Mutating a minibinder against CIA30

The binder covers a patch of Complex I intermediate-associated protein 30 (CIA30), from the Bacteroidota/Chlorobiota group, where strands bearing charged and hydrophobic side chains meet glycine-containing loops and a short helical stretch. All structures and outcomes here come from computation, and none from experiment.

The target sequence is: MHSLLLFDFSASSDWSVWEIENDVVMGGKSSSKLSRSDAGNAVFTGDVSLENNGGFASMQYHFASKDISGCTKALIRLKGDGKKYQFRMKARLNEKASYIYNFKTSGEWQTIEIPLNQMEPTYRGNKLNQPNFTANEIQEVRLLIGNEKAENFRLEIDKIELQ

The 87-residue starting binder is: DDEETESERKLKKKIEKALRKIFKKLPAVSSFELIRKGRVKGEPKIKYKLIATIHGEEEELDFIINANGSNTFGLHETVREVKELAQ

Predicted structure:
Amino acid sequence: MHSLLLFDFSASSDWSVWEIENDVVMGGKSSSKLSRSDAGNAVFTGDVSLENNGGFASMQYHFASKDISGCTKALIRLKGDGKKYQFRMKARLNEKASYIYNFKTSGEWQTIEIPLNQMEPTYRGNKLNQPNFTANEIQEVRLLIGNEKAENFRLEIDKIELQ
Amino acid sequence: DDEETESERKLKKKIEKALRKIFKKLPAVSSFELIRKGRVKGEPKIKYKLIATIHGEEEELDFIINANGSNTFGLHETVREVKELAQ
């Protein structure tokens, strides 16, 4: 078994590597923040607004290239609110493709298992004509909510791993 | 089959207005045009082509958004690319 701990929120005192990126760059009105629960987990909360061509909130983490050779899936330990979220990865920061996987949360603590070979390449809303994720490295991960409606959301996150 | 509806005309104008406000702040962007390319088959999504003149060079950026104007990460990525090119 090959395993890589990407980020453990309760084990880290420095979350500044995570950056909120909402639709405000293009004039949207969604808001979100990242806070710490009593247990030390991340709590990603906010309000998605459809105003001004908006409709999403996200948190992203950029890092120096990490070798993920031998890994076949991503694992996210989280407690959602029953809503749908999206996990995104980029192999290299200068690559346009972002590889996406949609998942629904249960409202309880769960581990979301994401087969890397099912992550689909997209850019500017287009599914790209290229294979699903096959790279041996990553430089970015992102969690995003954008369900085509205005809504409050709350996602509690313990850790992200590759295996 | 792919005739533009009134709501789609309103959406296109809304996007054009937003882009005009953003690109006005980018001196390297001298003009742009937004072209509706049509609906994505079997999905409630519309494909657009953005043609922008940036640093005197014409750039074409296709993007897809939901027909109701929601979930616009594709538009966000498009704006971000124009900003990068305009540096």
């Amino acid at each position: 078994m090959h395993s890589l701990l990407l980020f453990d929120f309760s084990a880290s005192s420095d979350w500044s590597v995570w950056e909120i990126e909402n639709d405000v760059v293009m004039g949207g009105k969604s808001s979100s923040k990242l806070s710490r629960s009593d247990a030390g987990n991340a709590v990603f909360t906010g309000d998605v607004s459809l105003e001004n061509n908006g409709g999403f909130a996200s948190m992203q983490y950029h890092f120096a290239s990490k070798d993920i050779s031998g890994c076949t899936k991503a694992l996210i330990r989280l407690k959602g609110d029953g809503k749908k979220y999206q996990f995104r990865m980029k192999a290299r920061l200068n690559e346009k493709a972002s590889y996406i996987y949609n998942f629904k949360t249960s409202g309880e603590w769960q581990t979301i298992e994401i087969p890397l070979n099912q992550m689909e390449p997209t850019y500017r809303g287009n599914k790209l004509n290229q294979p699903n994720f096959t790279a041996n490295e990553i430089q970015e991960v992102r969690l995003l909510i954008g369900n085509e409606k205005a809504e409050n959301f709350r996602l509690e996150i313990d850790k992200i791993e590759l295996q | 089959d792919d005739e533009e509806t009134e709501s789609e005309r309103k959406l296109k104008k809304k996007i054009e207005k937003a882009l005009r406000k953003i690109f006005k702040k980018l001196p390297a962007v001298s003009s742009f045009e937004l072209i509706r390319k049509g609906r994505v088959k079997g999905e409630p999504k519309i494909k657009y082509k953005l043609i922008a003149t940036i640093h005197g060079e014409e750039e074409e950026l296709d993007f897809i958004i939901n027909a109701n104007g929601s979930n616009t990460f594709g538009l966000h990525e498009t704006v971000r690319e124009v900003k990068e090119l305009a540096q």

The binder meets this surface mainly through its third strand, its second helix and the loop between them. Each candidate carries two binder mutations and is compared with the parent, the best design so far.

For alanine 18 to serine with isoleucine 64 to valine, the computation gives tighter binding. In the first helix, Ser18 hydrogen-bonds to the target's Asn53, which alanine only grazes. Val64 preserves the backbone pairing with target Arg124. The new bond may help, although binder Glu77 and Glu84 lose salt bridges. Both mutations are kept.

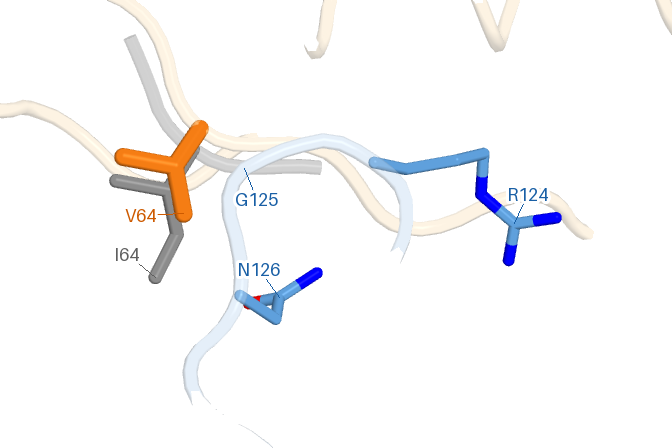
Isoleucine 64 to valine beside target Arg124, Gly125 and Asn126, with the old side chain gray, the new orange and target residues blue. In every panel, a dashed line is a polar contact in that particular model; the description keeps to bonds found in a majority of the models.

Phenylalanine 63 to methionine with threonine 72 to proline yields a predicted improvement. Met63 rests against target Arg124 as phenylalanine does, and Pro72 hardly reaches the target. Binder Glu77 regains its salt bridge to target Arg88, perhaps because proline steadies the entrance to the second helix. This candidate becomes the parent.

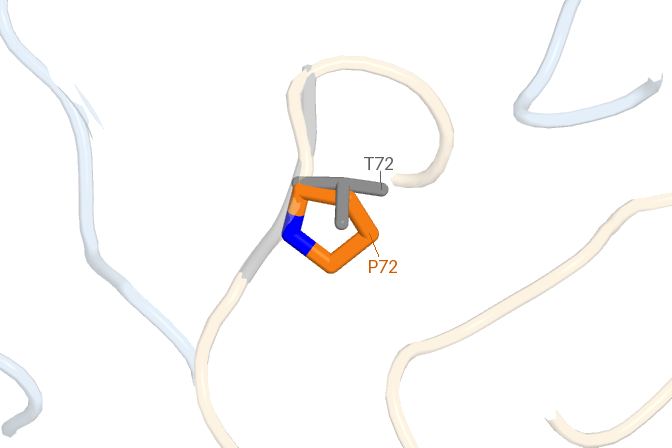
Threonine 72 to proline, with no target residue near enough to draw.

With phenylalanine 73 to leucine and histidine 76 to asparagine, predicted binding falls sharply. Leu73 still touches the target's Phe56, Arg88, Arg142 and Leu144. Asn76 keeps a hydrogen bond to target Glu21 but loses contact with Met26. The two rings probably fill this surface better.

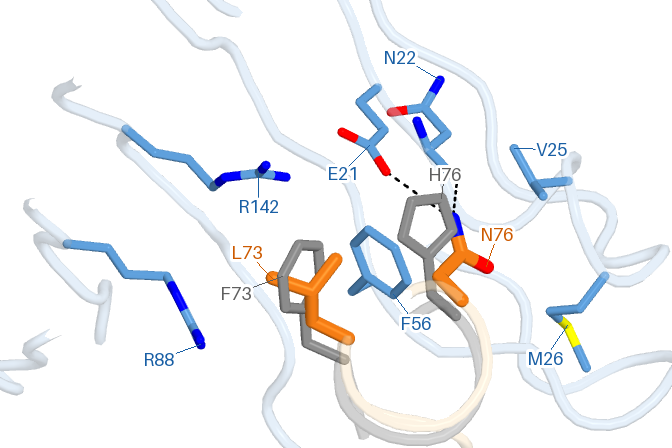
Histidine 76 to asparagine and phenylalanine 73 to leucine among target Glu21, Met26, Phe56 and Arg88.

Glycine 74 to glutamate with valine 79 to histidine leaves the modelled hold far looser, with no reliable placement of the binder. In the parent these helix positions skim target Arg124 and Gly125, and Val25 and Met26, respectively, so larger side chains may not fit.

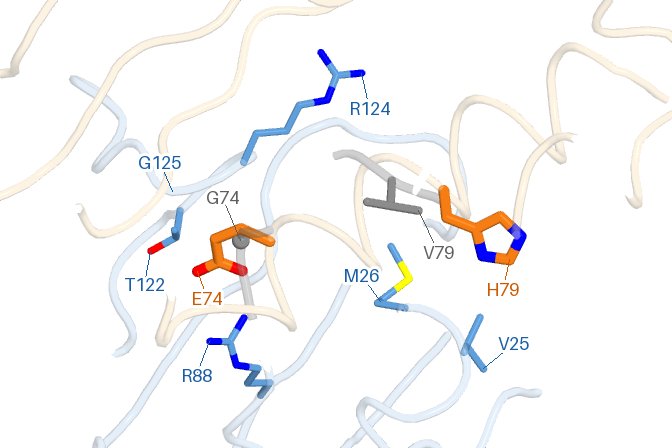
Glycine 74 to glutamate and valine 79 to histidine near target Val25, Met26, Arg124 and Gly125.

For leucine 61 to valine with glutamate 81 to leucine, we would expect much weaker binding. The complex becomes uncertain. The parent's Leu61 leans on target Arg124, while Glu81 forms a salt bridge with that arginine and a hydrogen bond with target Tyr123. Leucine can supply neither bond.

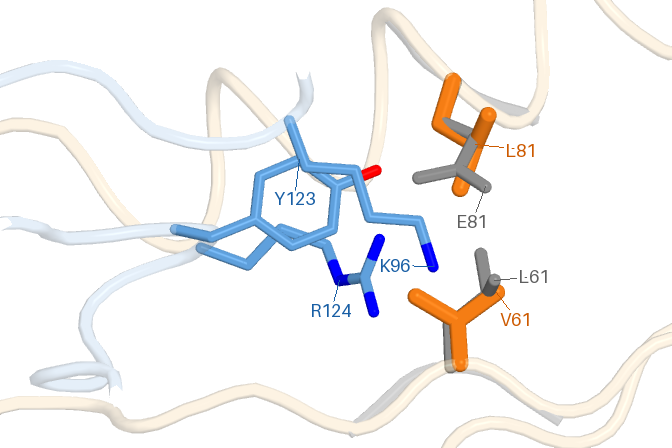
Glutamate 81 to leucine and leucine 61 to valine near target Tyr123 and Arg124.

The computed result for methionine 63 to leucine with arginine 80 to tyrosine is weaker binding. Leu63 largely withdraws from target Arg124, and Tyr80 finds no lasting partner. The salt bridge to target Glu21 disappears, and relief from the like charge of target Arg142 apparently does not compensate.

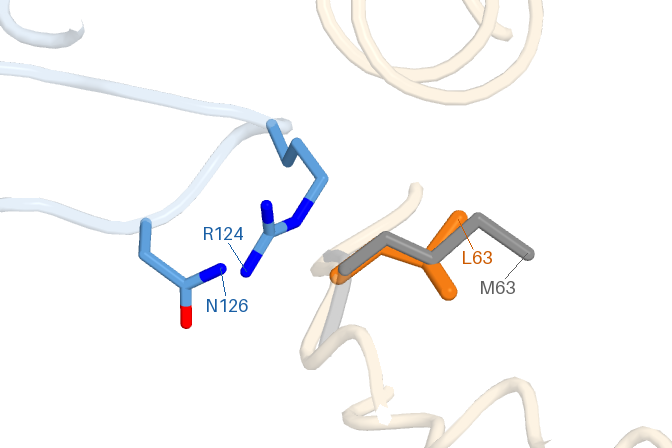
Methionine 63 to leucine beside target Arg124 and Asn126.

Asparagine 71 to aspartate with glutamate 77 to lysine is predicted to impair the binder severely. Asp71 loses the loop's backbone bond to target Gly54. Lys77 still touches target Arg124 but cannot pair with Arg88, and probably suffers from bringing positive charge among these arginines.

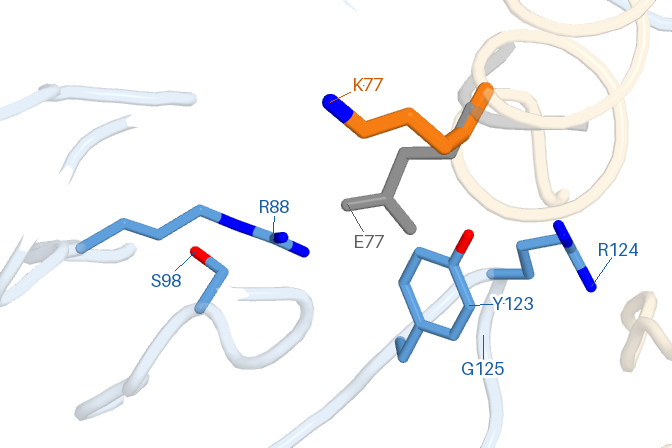
Glutamate 77 to lysine near target Arg88, Tyr123 and Arg124.

Isoleucine 22 to alanine with glutamate 81 to lysine sends predicted binding far down. No dependable complex emerges. Alanine shortens the side chain that meets target Met26, and lysine reverses the charge facing target Arg124. Either could be responsible.

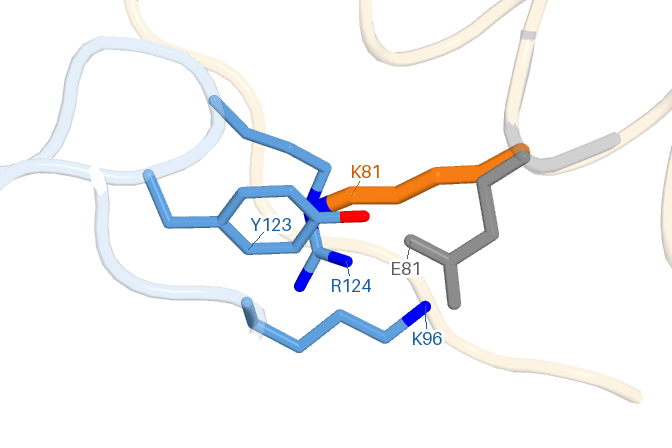
Glutamate 81 to lysine, laid onto the parent's pose, near target Lys96, Tyr123 and Arg124.

Aspartate 62 to serine with glutamate 81 to arginine greatly loosens the modelled hold, again leaving the placement unresolved. Asp62 bonds to target Arg124 and Asn126 through its backbone, which serine could also do. Repulsion between binder Arg81 and target Arg124 is the likelier cause.

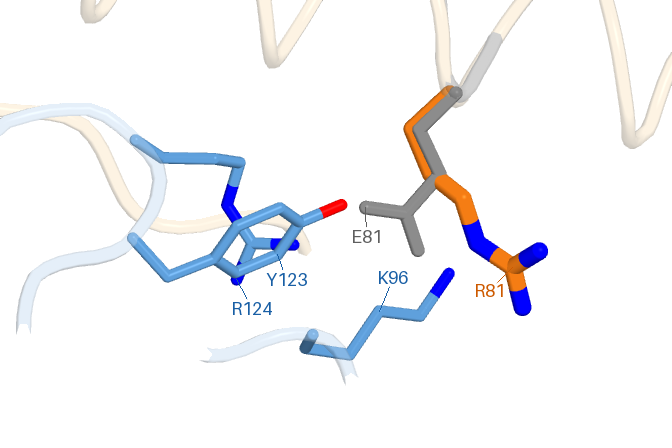
Glutamate 81 to arginine, laid onto the parent's pose, near target Lys96, Tyr123 and Arg124.

With isoleucine 22 to tyrosine and serine 70 to valine, we would expect weaker binding than the parent's. Tyr22 adds target Val25 to its Met26 contact, and Val70 adds target Leu50 to its Glu148 contact. This extra packing does not explain the decline.

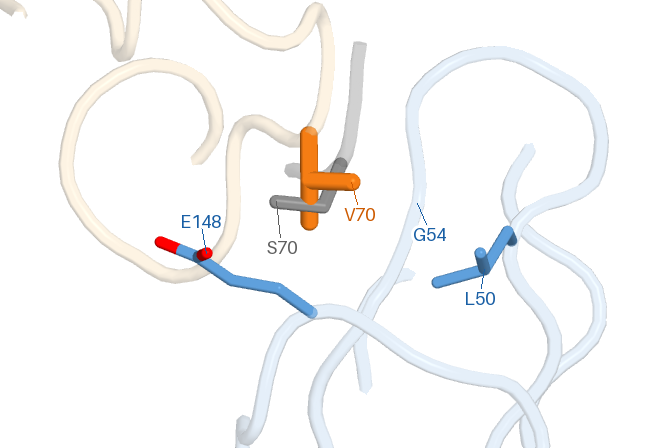
Serine 70 to valine beside target Leu50, Gly54 and Glu148.

For glutamate 77 to glutamine with valine 79 to threonine, computed binding is weaker. Thr79 sits closer against target Val25 and Met26. Gln77 retains the hydrogen bond to the backbone of target Arg124 but loses the Arg88 salt bridge and Tyr123 contact, suggesting that charge matters as well as shape.

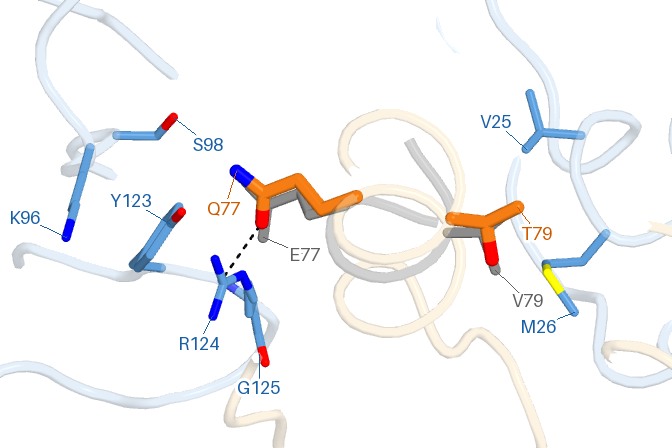
Glutamate 77 to glutamine and valine 79 to threonine near target Val25, Met26, Tyr123 and Arg124.

Glutamate 77 to phenylalanine with arginine 80 to tyrosine makes a far poorer binder in prediction, with no trustworthy docked arrangement. The rings replace the parent's salt-bridge partners for target Arg88 and Glu21, and plausibly suit this charged surface badly.

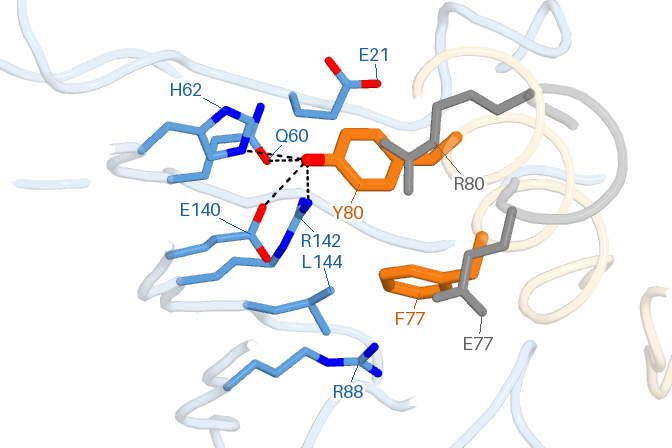
Glutamate 77 to phenylalanine and arginine 80 to tyrosine near target Glu21, Arg88 and Arg142.

With asparagine 66 to proline and serine 70 to glycine, predicted binding rises. Pro66 trades a hydrogen bond to target Glu148 for packing, and Gly70 only brushes the target. Binder Lys14 gains a backbone bond to target Asn53, and Pro72 settles against target Phe56. The loop may now seat more closely. Both mutations pass into the parent.

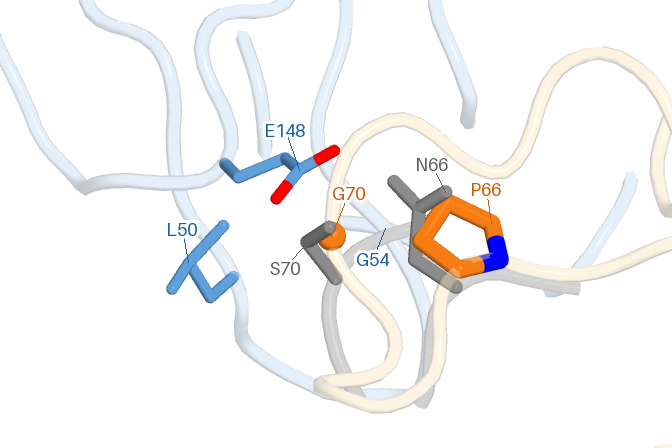
Serine 70 to glycine and asparagine 66 to proline near target Leu50, Gly54 and Glu148.

Proline 44 to leucine with methionine 63 to phenylalanine leaves the predicted hold much looser. Loop position 44 has no persistent target contact either way, and Phe63 still meets target Arg124. Binder Lys14, Asn71 and Glu77 lose polar contacts, hinting at an indirect shift that neither mutation's own contacts explain.

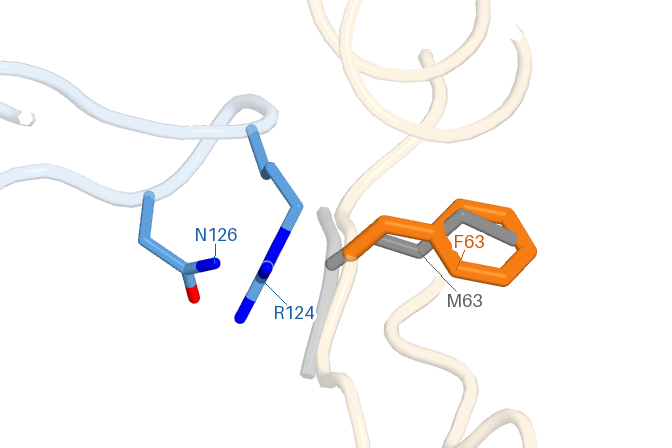
Methionine 63 to phenylalanine beside target Arg124 and Asn126.

For phenylalanine 73 to tyrosine with glutamate 77 to arginine, we would expect far weaker binding. The model cannot place the binder confidently. Tyrosine adds a hydroxyl to the ring lying on target Phe56 and Leu144, while arginine would confront target Arg88 with a like charge.

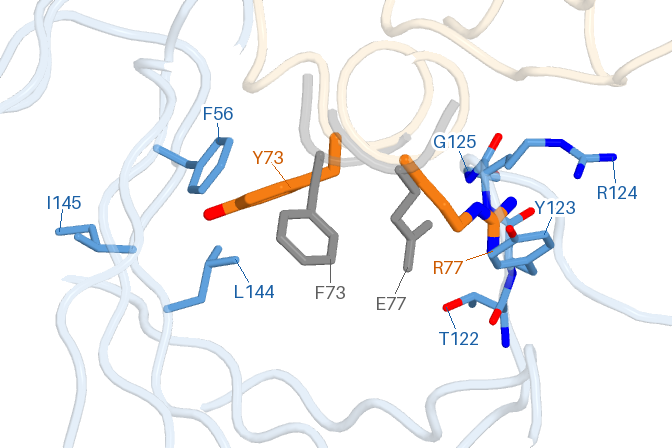
Phenylalanine 73 to tyrosine and glutamate 77 to arginine, laid onto the parent's pose, near target Phe56, Arg124 and Leu144.

Computed binding for glutamate 43 to tyrosine with glutamate 81 to isoleucine is much weaker. Neither residue at loop position 43 engages the target steadily. Ile81 lies against target Tyr123 and Arg124 without glutamate's hydrogen bond or salt bridge, so packing alone seems insufficient.

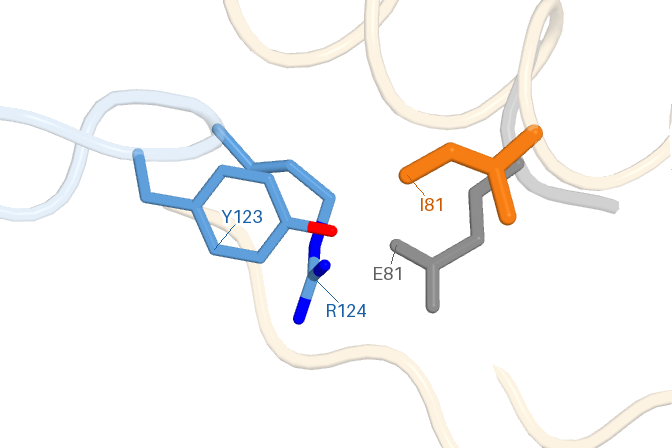
Glutamate 81 to isoleucine beside target Tyr123 and Arg124.

Glycine 70 to phenylalanine with glutamate 81 to tryptophan gives a strongly impaired binder by prediction. Phe70 spreads over target Leu50, Gly55, Gly146 and Glu148, but Trp81 keeps only packing against target Arg124. Binder Asp62 and Lys14 lose backbone bonds, as though the added bulk displaces the binder.

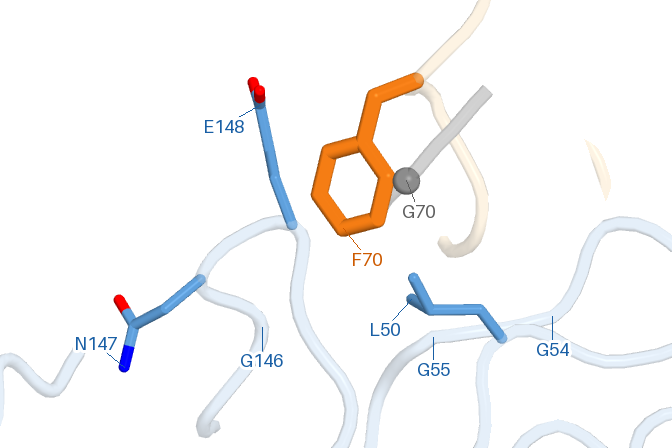
Glycine 70 to phenylalanine near target Leu50, Gly55, Gly146 and Glu148.

The best design therefore carries Ser18, Met63, Val64, Pro66, Gly70 and Pro72. It has a confidently modelled interface and is predicted to bind far better than the start. Its sequence is: DDEETESERKLKKKIEKSLRKIFKKLPAVSSFELIRKGRVKGEPKIKYKLIATIHGEEEELDMVIPANGGNPFGLHETVREVKELAQ

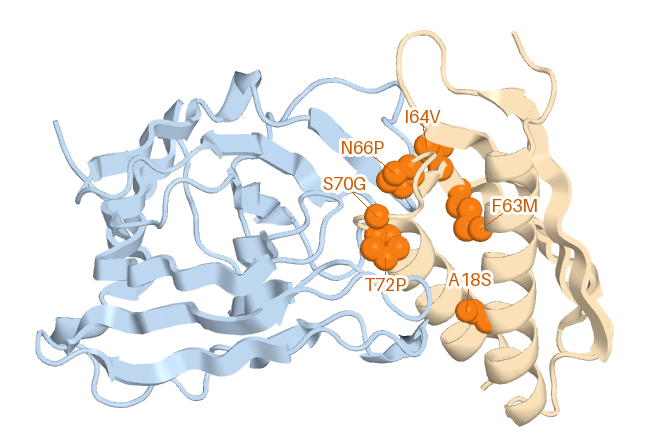
The final complex, with the target pale blue, the binder pale orange and side chains changed from the start as orange spheres.

Because the mutations come in pairs, each position's role remains an inference. The predictions favor glutamates at binder positions 77 and 81, facing target Arg88, Tyr123 and Arg124, and an arginine at 80 for target Glu21. They favor the rings of binder Phe73 and His76 against target Phe56, with binder Ile22 on target Met26. Along the third strand, they favor backbone bonds from positions 62 and 64 to target Arg124, flanked by binder Leu61 and Met63. Near the target's loops, they favor binder Ser18 as a hydrogen-bond partner and a compact turn built from Pro66, Gly70 and Pro72. They argue against neutralizing or reversing either glutamate, and against added bulk at positions 70, 74 and 79, even where it offers more contact.